Side-chain changes in a nanobody against an actinomycete allene oxide cyclase barrel-like domain-containing protein

Target sequence: MRRQTLLLRFEPRATPPTDDPPTFDVTSGPGTVTLLEGDEDGVPTSARYASHVTMTGEDTFEETGEITFDGGSFTLSTPIPGVMQEFPESGMVLGAVTWRVQGSGRFSGASGLVSSNFAFQTDGSGAIEEQVARIVLP

Starting nanobody (VHH): EVQLVESGGGVVQPGGSLRLSCAASGFNVSGSYMAWYRQAAGIERELIASIEPDGSINYVDSVKGRFTISRDNSENTMYLQMNSLRAEDTGLYYCARHSALNPKKPYWGQGTLVTVSS

Predicted structure:
């Protein structure tokens, strides 16, 4: 089994919240992929992702979705709720979440955990997200 | 702390005009979902005008063409200019800031009373 630690950087976009409970569709890409540690073989240079966020409390959420690379993908879900919080004085939402991921295609048999940390401006003018993925591959 | 304070209500004859103000603190009016609601006696609050973070403006049909929502970013204040007032415009007027995460839970002001009577 091989290991890779990847840094993924995205500028995501989210739809306005809908329904009760509030839900968001999130998309991003292309984003960059950087190897931080581990096996260099098969490391992609870019990625895209799409996910669906459902608020489960005032500042908690669950998320499902997919990170897509050339020829492969990771399906993602939240084993524990993520958190996000509005900071009206700065016009920001900040958040963090852990994803459990499973690989497909060229990543078949891979699995791992991803920590995502993100910030977006509530007026829609910008967003940044950093994800650290620690994955185990065949 | 998010706070909203309405002012400018009063008594006016039909056909008259009033300008309502909503002074905001604890956030910037620019880039926020801001709205005016009104509540007549025995009726739930109704949305009448809004300005979205990107500056897009919406009105309900009953006020379109008579009311104008605006904002002054340097004063951190939202306004509602009300012209051609009618008796059915009588009620409490509230400004609101909608949360980016929980839009069903706005921050409310305390309201300002508008009475249109002859």
């Amino acid at each position: 089994m091989r290991r890779q630690t990847l840094l993924l950087r995205f500028e995501p976009r989210a739809t306005p919240p809908t329904d009760d409970p509030p839900t968001f569709d999130v998309t991003s890409g292309p984003g960059t992929v950087t190897l931080l540690e581990g096996d260099e073989d098969g490391v992609p240079t870019s990625a895209r992702y799409a996910s669906h966020v459902t608020m489960t409390g005032e500042d908690t959420f669950e998320e499902t979705g997919e990170i897509t690379f050339d020829g492969g993908s990771f399906t993602l879900s939240t084993p524990i709720p993520g958190v996000m919080q509005e900071f009206p004085e700065s016009g920001m939402v900040l958040g963090a979440v852990t994803w459990r991921v499973q690989g497909s295609g060229r990543f078949s048999g891979a699995s791992g955990l991803v920590s995502s940390n993100f910030a977006f401006q509530t007026d829609g003018s910008g967003a940044i997200e950093e994800q650290v993925a620690r994955i185990v591959l065949p | 702390e998010v706070q909203l304070v309405e002012s400018g209500g009063g008594v006016v004859q039909p056909g008259g005009s009033l300008r309502l103000s909503c002074a905001a603190s604890g956030f910037n009016v620019s880039g926020s979902y801001m709205a005016w609601y009104r509540q007549a006696a025995g009726i739930e609050r109704e949305l009448i005008a809004s300005i979205e973070p990107d500056g897009s403006i919406n009105y309900v049909d009953s006020v379109k063409g008579r009311f104008t929502i605006s904002r002054d970013n340097s004063e951190n204040t939202m306004y509602l200019q009300m012209n051609s007032l009618r008796a059915e415009d009588t009620g409490l007027y509230y400004c609101a800031r909608h949360s980016a995460l929980n839009p069903k839970k706005p921050y409310w002001g305390q309201g300002t009373l508008v009475t249109v009577s002859s």

In the starting model, the nanobody's CDR3 lay across the target strand carrying Met84, Gln85 and Glu86, and reached the target loops around Pro17, Glu58 and Thr122. CDR1 rested against target Pro88, and CDR2 met target Asp123. Numbering is sequential along each chain and follows no antibody scheme. All structures and binding outcomes here were computed, not measured.

Each trial modified the best design so far, called the parent sequence. Trial 1 changed Phe27 to Tyr and Gly31 to Asn in CDR1. Phe27 had rested on target Pro88, while Gly31 had grazed target Thr122 and Asp123. The variant ranked worse and could not be placed reliably on the target. Either larger side chain may have crowded the interface, but their effects were not separated.

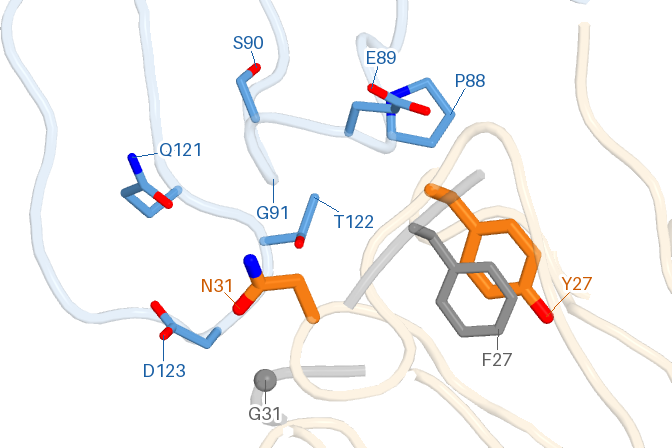
Phe27 to Tyr and Gly31 to Asn near target Pro88, Thr122 and Asp123, with old side chains gray, new ones orange and target residues blue. Only one of the repeated predictions is pictured each time, with dashes for its possible hydrogen bonds; the text goes by what most predictions agree on, which may be fewer bonds.

Trial 2 changed Phe27, the ring against target Pro88, to Glu. Predicted binding was reduced, and no dependable pose emerged. Aromatic rings stack well on proline, so a carboxylate was probably a poor substitute, especially near target Glu89.

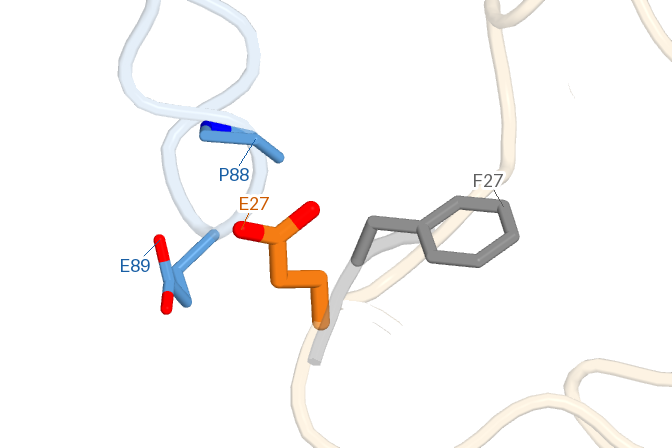
Phe27 to Glu beside target Pro88 and Glu89.

Trial 3 changed Ser99 to Asn and Leu101 to Tyr in CDR3. Ser99 had hydrogen bonded to target Glu86, and Leu101 had lain against target Met84, Gln85 and Val93. Computed binding went up, and both changes entered the parent sequence. Asn99 kept the Glu86 bond. Tyr101 retained the leucine's contacts, reached target Phe24 and Met55, and hydrogen bonded to target Asp59 and the Met84 backbone. Binder Lys105 also met target Glu58. A large ring with a polar tip seemed to suit this partly hydrophobic patch, although this trial alone could not assign the credit.

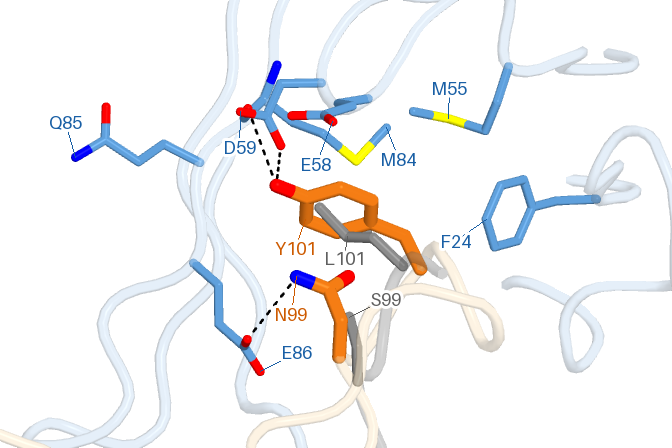
Ser99 to Asn and Leu101 to Tyr among target Phe24, Met55, Asp59, Met84 and Glu86.

Trial 4 changed Asn28, a CDR1 residue without a lasting target contact, to Leu. Predicted binding was essentially unchanged, so Asn28 stayed. Leucine found no partner either, which probably explains the indifference, though the backbone of binder Gly31 gained a hydrogen bond to target Thr122.

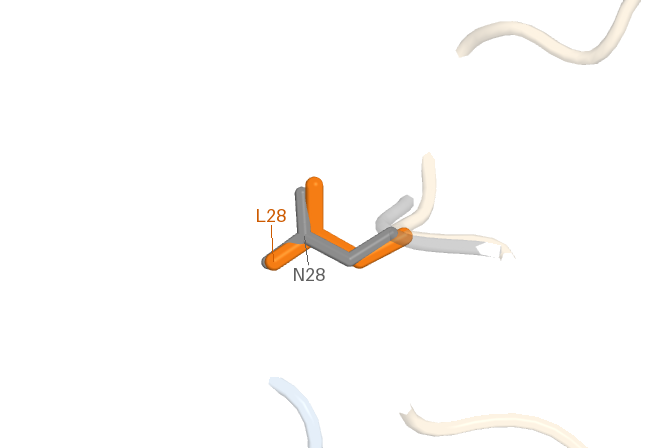
Asn28 to Leu, with no target residue close enough to draw.

Trial 5 changed Glu52 to Arg in CDR2, where the glutamate had made no consistent contact. This variant ranked better and became the parent sequence. Arg52 made no consistent contact either. The bond from binder Gly31 to target Thr122 appeared, and binder Lys105 lost a salt bridge to target Glu58. These contacts do not explain the gain, though a positive charge may have suited such an acidic surface.

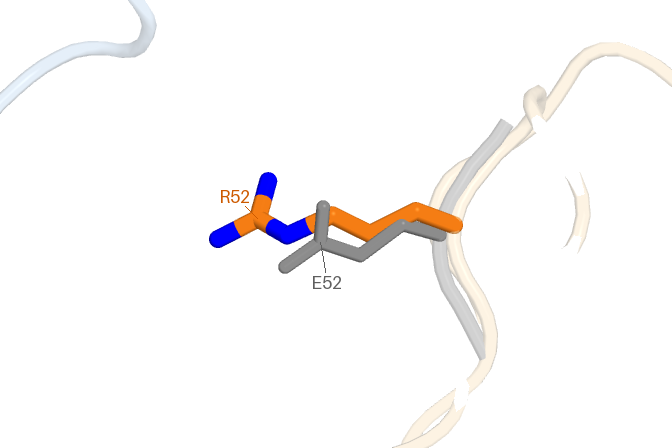
Glu52 to Arg, with no target residue within drawing range.

Trial 6 changed Ala100 to Lys in CDR3. The alanine had touched target Thr122 and bonded through its backbone to target Glu86. Computed binding went down sharply, with no reliable pose. A long side chain probably did not fit here, however attractive its charge might have been to the nearby acids.

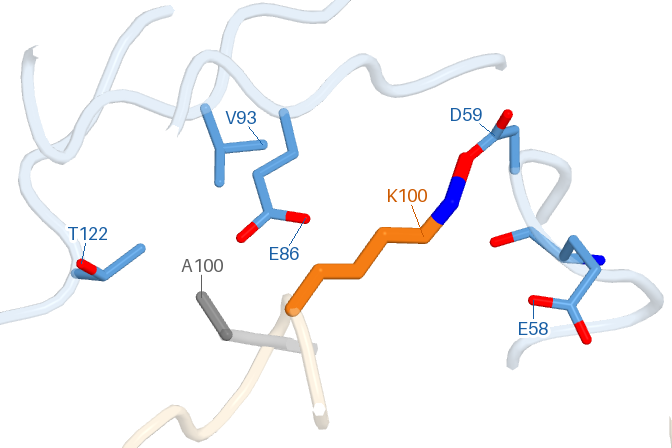
Ala100 to Lys near target Glu58, Asp59, Glu86, Val93 and Thr122.

Trial 7 changed Gly26 to Lys in CDR1 and Pro53 to Tyr in CDR2. Gly26 had only brushed target Pro88 and Glu89, and Pro53 had sat against target Asp123. The result was a better predicted binder, and both changes were kept. Lys26 formed a backbone-to-backbone hydrogen bond with target Glu89, and Tyr53 lay on target Pro16 and Pro17. Binder Arg52 now made a salt bridge to target Asp19, while binder Ala100 and Pro103 gained contact with target Glu86 and Pro17, respectively. The Gly31 bond was lost. Aromatic packing on the prolines plausibly helped, but neither change was tested alone.

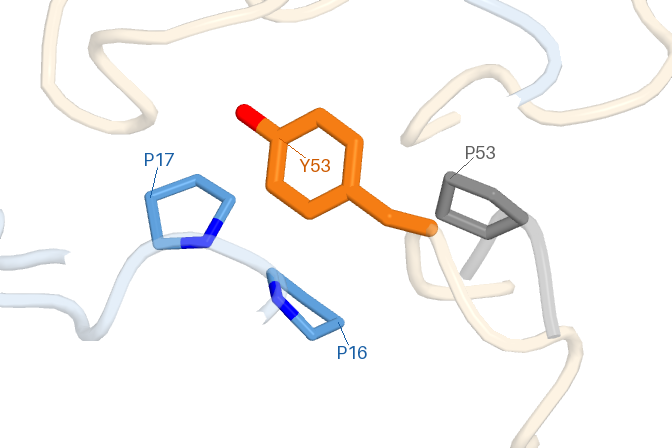
Pro53 to Tyr beside target Pro16 and Pro17.

Trial 8 changed Pro103 to Tyr in CDR3. The proline had nestled against target Pro17, Asp19 and Pro22. The variant ranked worse. Tyr103 only skimmed target Pro22, binder Lys104 lost its contact with that residue, and binder Tyr101 lost its bond to the target Met84 backbone. The compact, rigid proline probably both fitted the target loop and held its CDR3 neighbours in position.

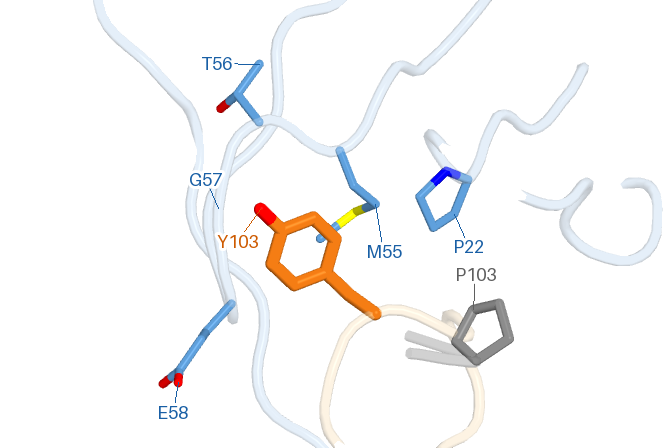
Pro103 to Tyr near target Pro22, Met55, Gly57 and Glu58.

Trial 9 changed Tyr101 back to Leu. The tyrosine had spanned the target patch from Phe24 and Met55 to Val93, bonding to Asp59 and the Met84 backbone. Predicted binding was greatly reduced. Leucine touched only target Met84, Gln85 and Val93, and the links from binder Arg52, Asn99 and Asn102 to target Asp19, Glu86 and Glu58, respectively, disappeared. With Asn99 still present, this isolated the value of Tyr101, whose reach and hydrogen bonds apparently steadied the wider interface.

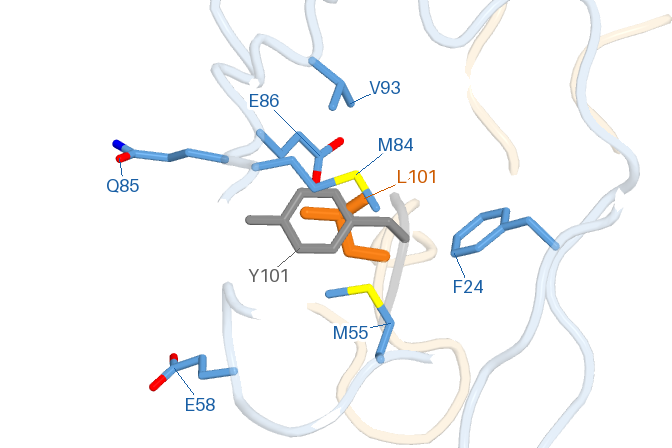
Tyr101 to Leu among target Phe24, Met55, Met84, Gln85 and Val93.

Trial 10 changed Tyr53 to Arg in CDR2 and Tyr107 to Pro in CDR3. Tyr53 had covered target Pro16 and Pro17, whereas Tyr107 had no regular target partner. The pair ranked far worse and gave no trustworthy pose. Losing the ring on the prolines could have been responsible, as could distortion of the CDR3 base by the new proline.

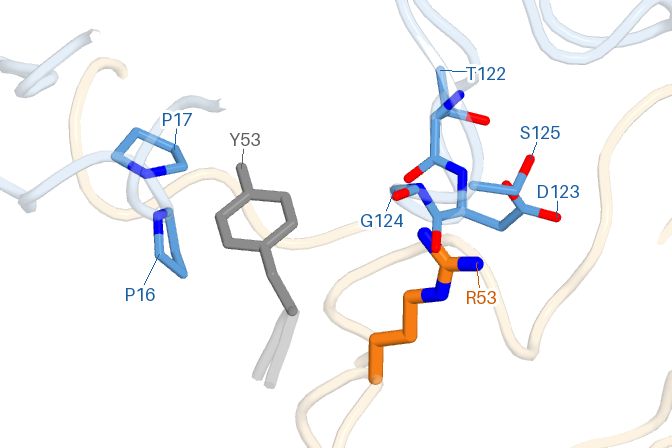
Tyr53 to Arg near target Pro16, Pro17 and Asp123.

Trial 11 changed Phe27 to Val and Pro103 to Asn, replacing the ring on target Pro88 and the proline against target Pro17, Asp19 and Pro22. This was a much poorer predicted binder. Val27 scarcely reached Pro88, while Asn103 hydrogen bonded to target Asp19 and the Thr18 backbone. CDR3 gained other contacts with target Glu58 and Glu86, but binder Lys26 lost its bond to target Glu89, and binder Lys104 its packing against target Asp20 and Pro22. The new polar contacts apparently could not make up for lost packing at one or both sites.

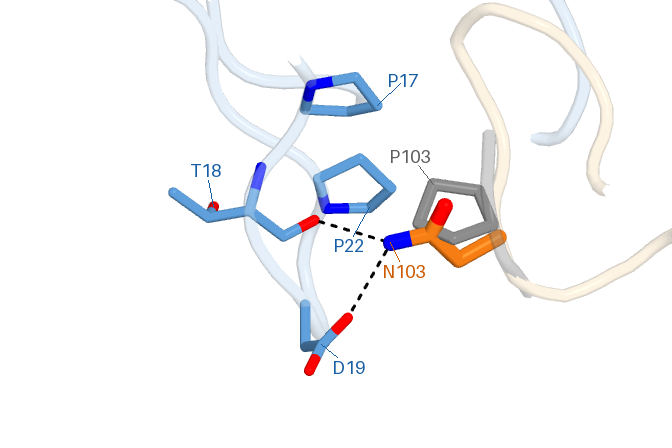
Pro103 to Asn beside target Pro17, Thr18, Asp19 and Pro22.

Trial 12 changed Pro106, a CDR3 residue with no persistent target contact, to Val. Predicted binding improved, and Val106 joined the parent sequence. Valine made no persistent contact either, so the contacts leave the gain unexplained. An effect on loop conformation is one possibility.

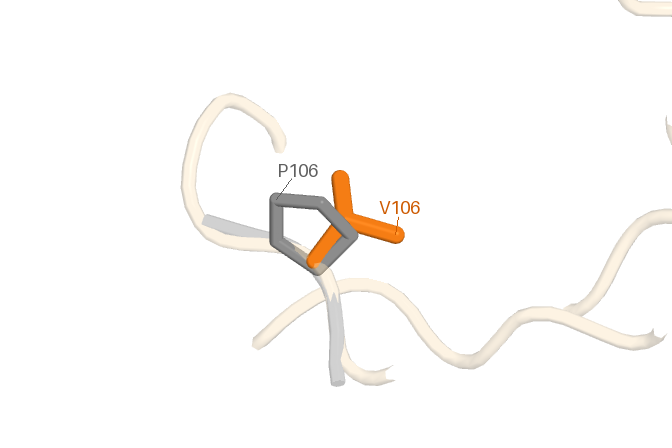
Pro106 to Val, with no target residue near enough to show.

Trial 13 changed Tyr101 to Leu and Lys105 to Arg. Tyr101 had filled the patch around target Met55 and Met84, and Lys105 had touched target Glu58 and paired with Asp59. Computed binding went down steeply. Leu101 reached only target Met84, Gln85 and Val93, and Arg105 moved the salt bridge to Glu58. Binder Ala100 and Asn102 lost their hydrogen bonds to the target. Given trial 9, removing the tyrosine was probably enough to cause the drop, leaving the arginine's effect unknown.

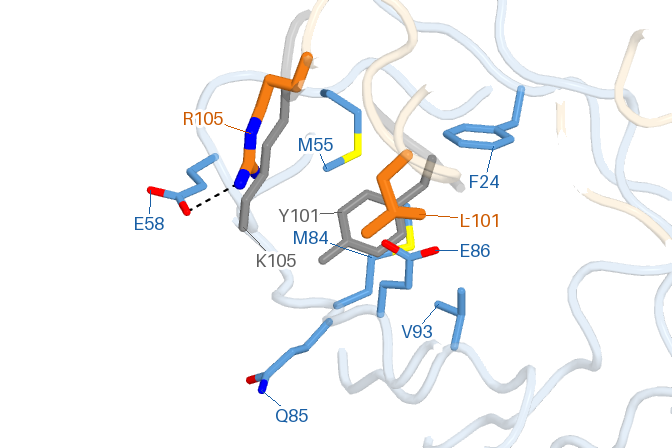
Tyr101 to Leu and Lys105 to Arg near target Phe24, Met55, Glu58 and Met84.

Trial 14 changed Pro103 to Tyr again, now alongside Val106, with the proline still seated against target Pro17, Asp19 and Pro22. The variant ranked worse. Tyr103 kept only Pro17. Binder Arg52 lost its bridge to target Asp19, and binder Tyr53 shifted from target Pro16 and Pro17 to Asp123 and Gly124. The bulkier residue may have pushed the binder away from this proline-rich loop.

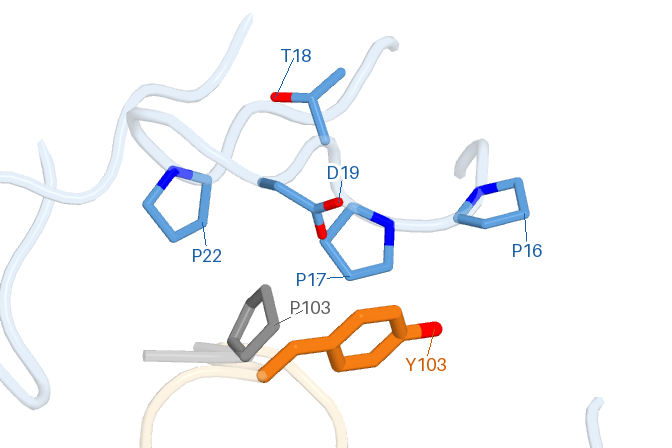
Pro103 to Tyr beside target Pro16, Pro17, Asp19 and Pro22.

Trial 15 changed Lys26 to Gly and Tyr101 to Leu. The Lys26 backbone had bonded to target Glu89, and Tyr101 to target Asp59 and Met84. Predicted binding was strongly reduced. Gly26 kept the Glu89 bond, so that contact did not require lysine. Leu101 touched target Phe24, Met84, Gln85 and Val93 but lacked the tyrosine's hydrogen bonds, and those of binder Ala100 and Asn102 vanished too. Position 101 was again the likelier cause.

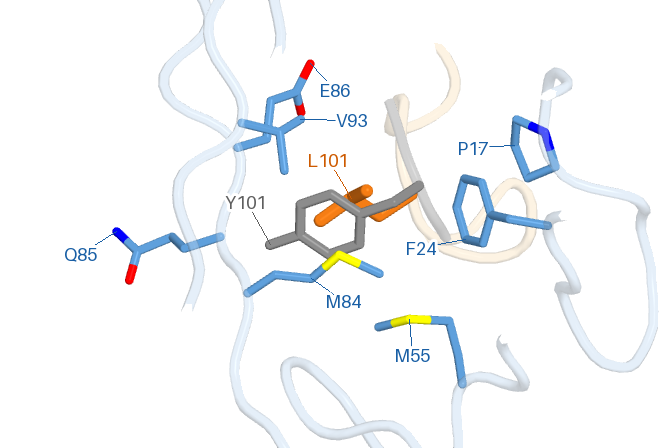
Tyr101 to Leu amid target Phe24, Met55, Met84 and Val93.

Trial 16 changed Arg52 to Tyr and Asp54 to Thr in CDR2. Arg52 had paired with target Asp19, while Asp54 had no stable contact. The result was a poorer predicted binder. Tyr52 settled on target Pro16, binder Tyr53 moved off the prolines to target Asp123 and Gly124, and Thr54 found no partner. Losing the positive charge and displacing Tyr53 plausibly mattered, though Thr54 may have contributed.

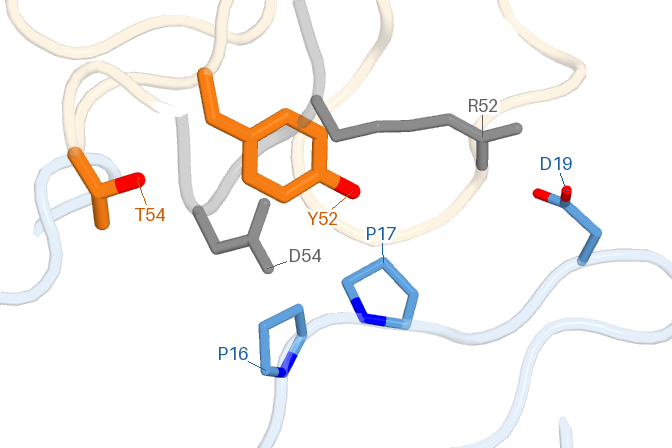
Arg52 to Tyr and Asp54 to Thr near target Pro16, Pro17 and Asp19.

Trial 17 changed Tyr101 to Glu, at the position that contacted target Phe24, Met55, Met84 and Val93 and bonded to Asp59. It ranked far worse, and no convincing pose was found. Burying a carboxylate among hydrophobic residues, close to target Asp59 and Glu86, was probably costly.

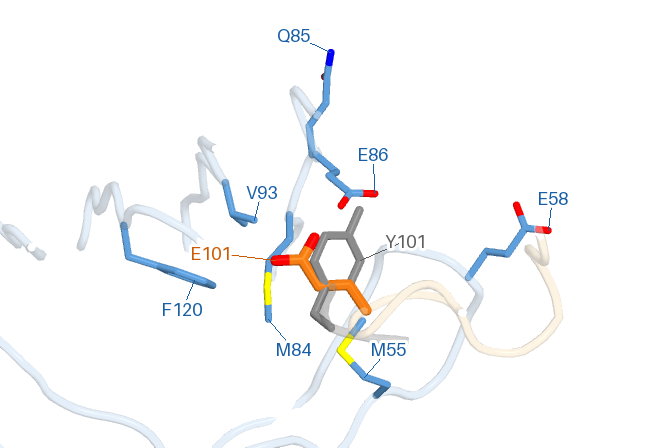
Tyr101 to Glu among target Met55, Glu58, Met84, Glu86 and Val93.

The best design overall came from trial 12 and carried Gly26 to Lys, Glu52 to Arg, Pro53 to Tyr, Ser99 to Asn, Leu101 to Tyr and Pro106 to Val. It ranked far better than the start, with moderate confidence in its predicted interface.

Final sequence: EVQLVESGGGVVQPGGSLRLSCAASKFNVSGSYMAWYRQAAGIERELIASIRYDGSINYVDSVKGRFTISRDNSENTMYLQMNSLRAEDTGLYYCARHNAYNPKKVYWGQGTLVTVSS

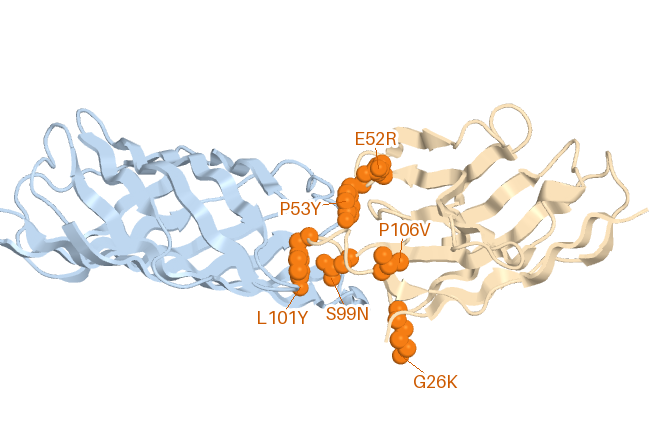
The whole final complex, with the target pale blue, the binder pale orange and side chains that differ from the start as orange spheres.

Above all, the predictions favored tyrosine at binder position 101, with its ring on the target's Phe24, Met55, Met84 and Val93 patch and hydrogen bonds to Asp59 and the Met84 backbone. Around it they favored a small Ala100 and a compact Pro103. Target prolines were well matched by aromatic rings, binder Phe27 on Pro88 and Tyr53 on Pro16 and Pro17, although Tyr53 was never tested alone. The target's acids were met by basic or polar binder residues: Arg52 at Asp19, Arg97 and Asn99 at Glu86, Lys104 at Asp20 and Lys105 at Asp59. Valine was preferred to proline at 106 despite having no steady contact. The predictions disfavored leucine or glutamate at 101, lysine at 100, tyrosine at 103 and glutamate at 27. Positive charge and extra hydrogen bonds seemed useful only where the close packing survived.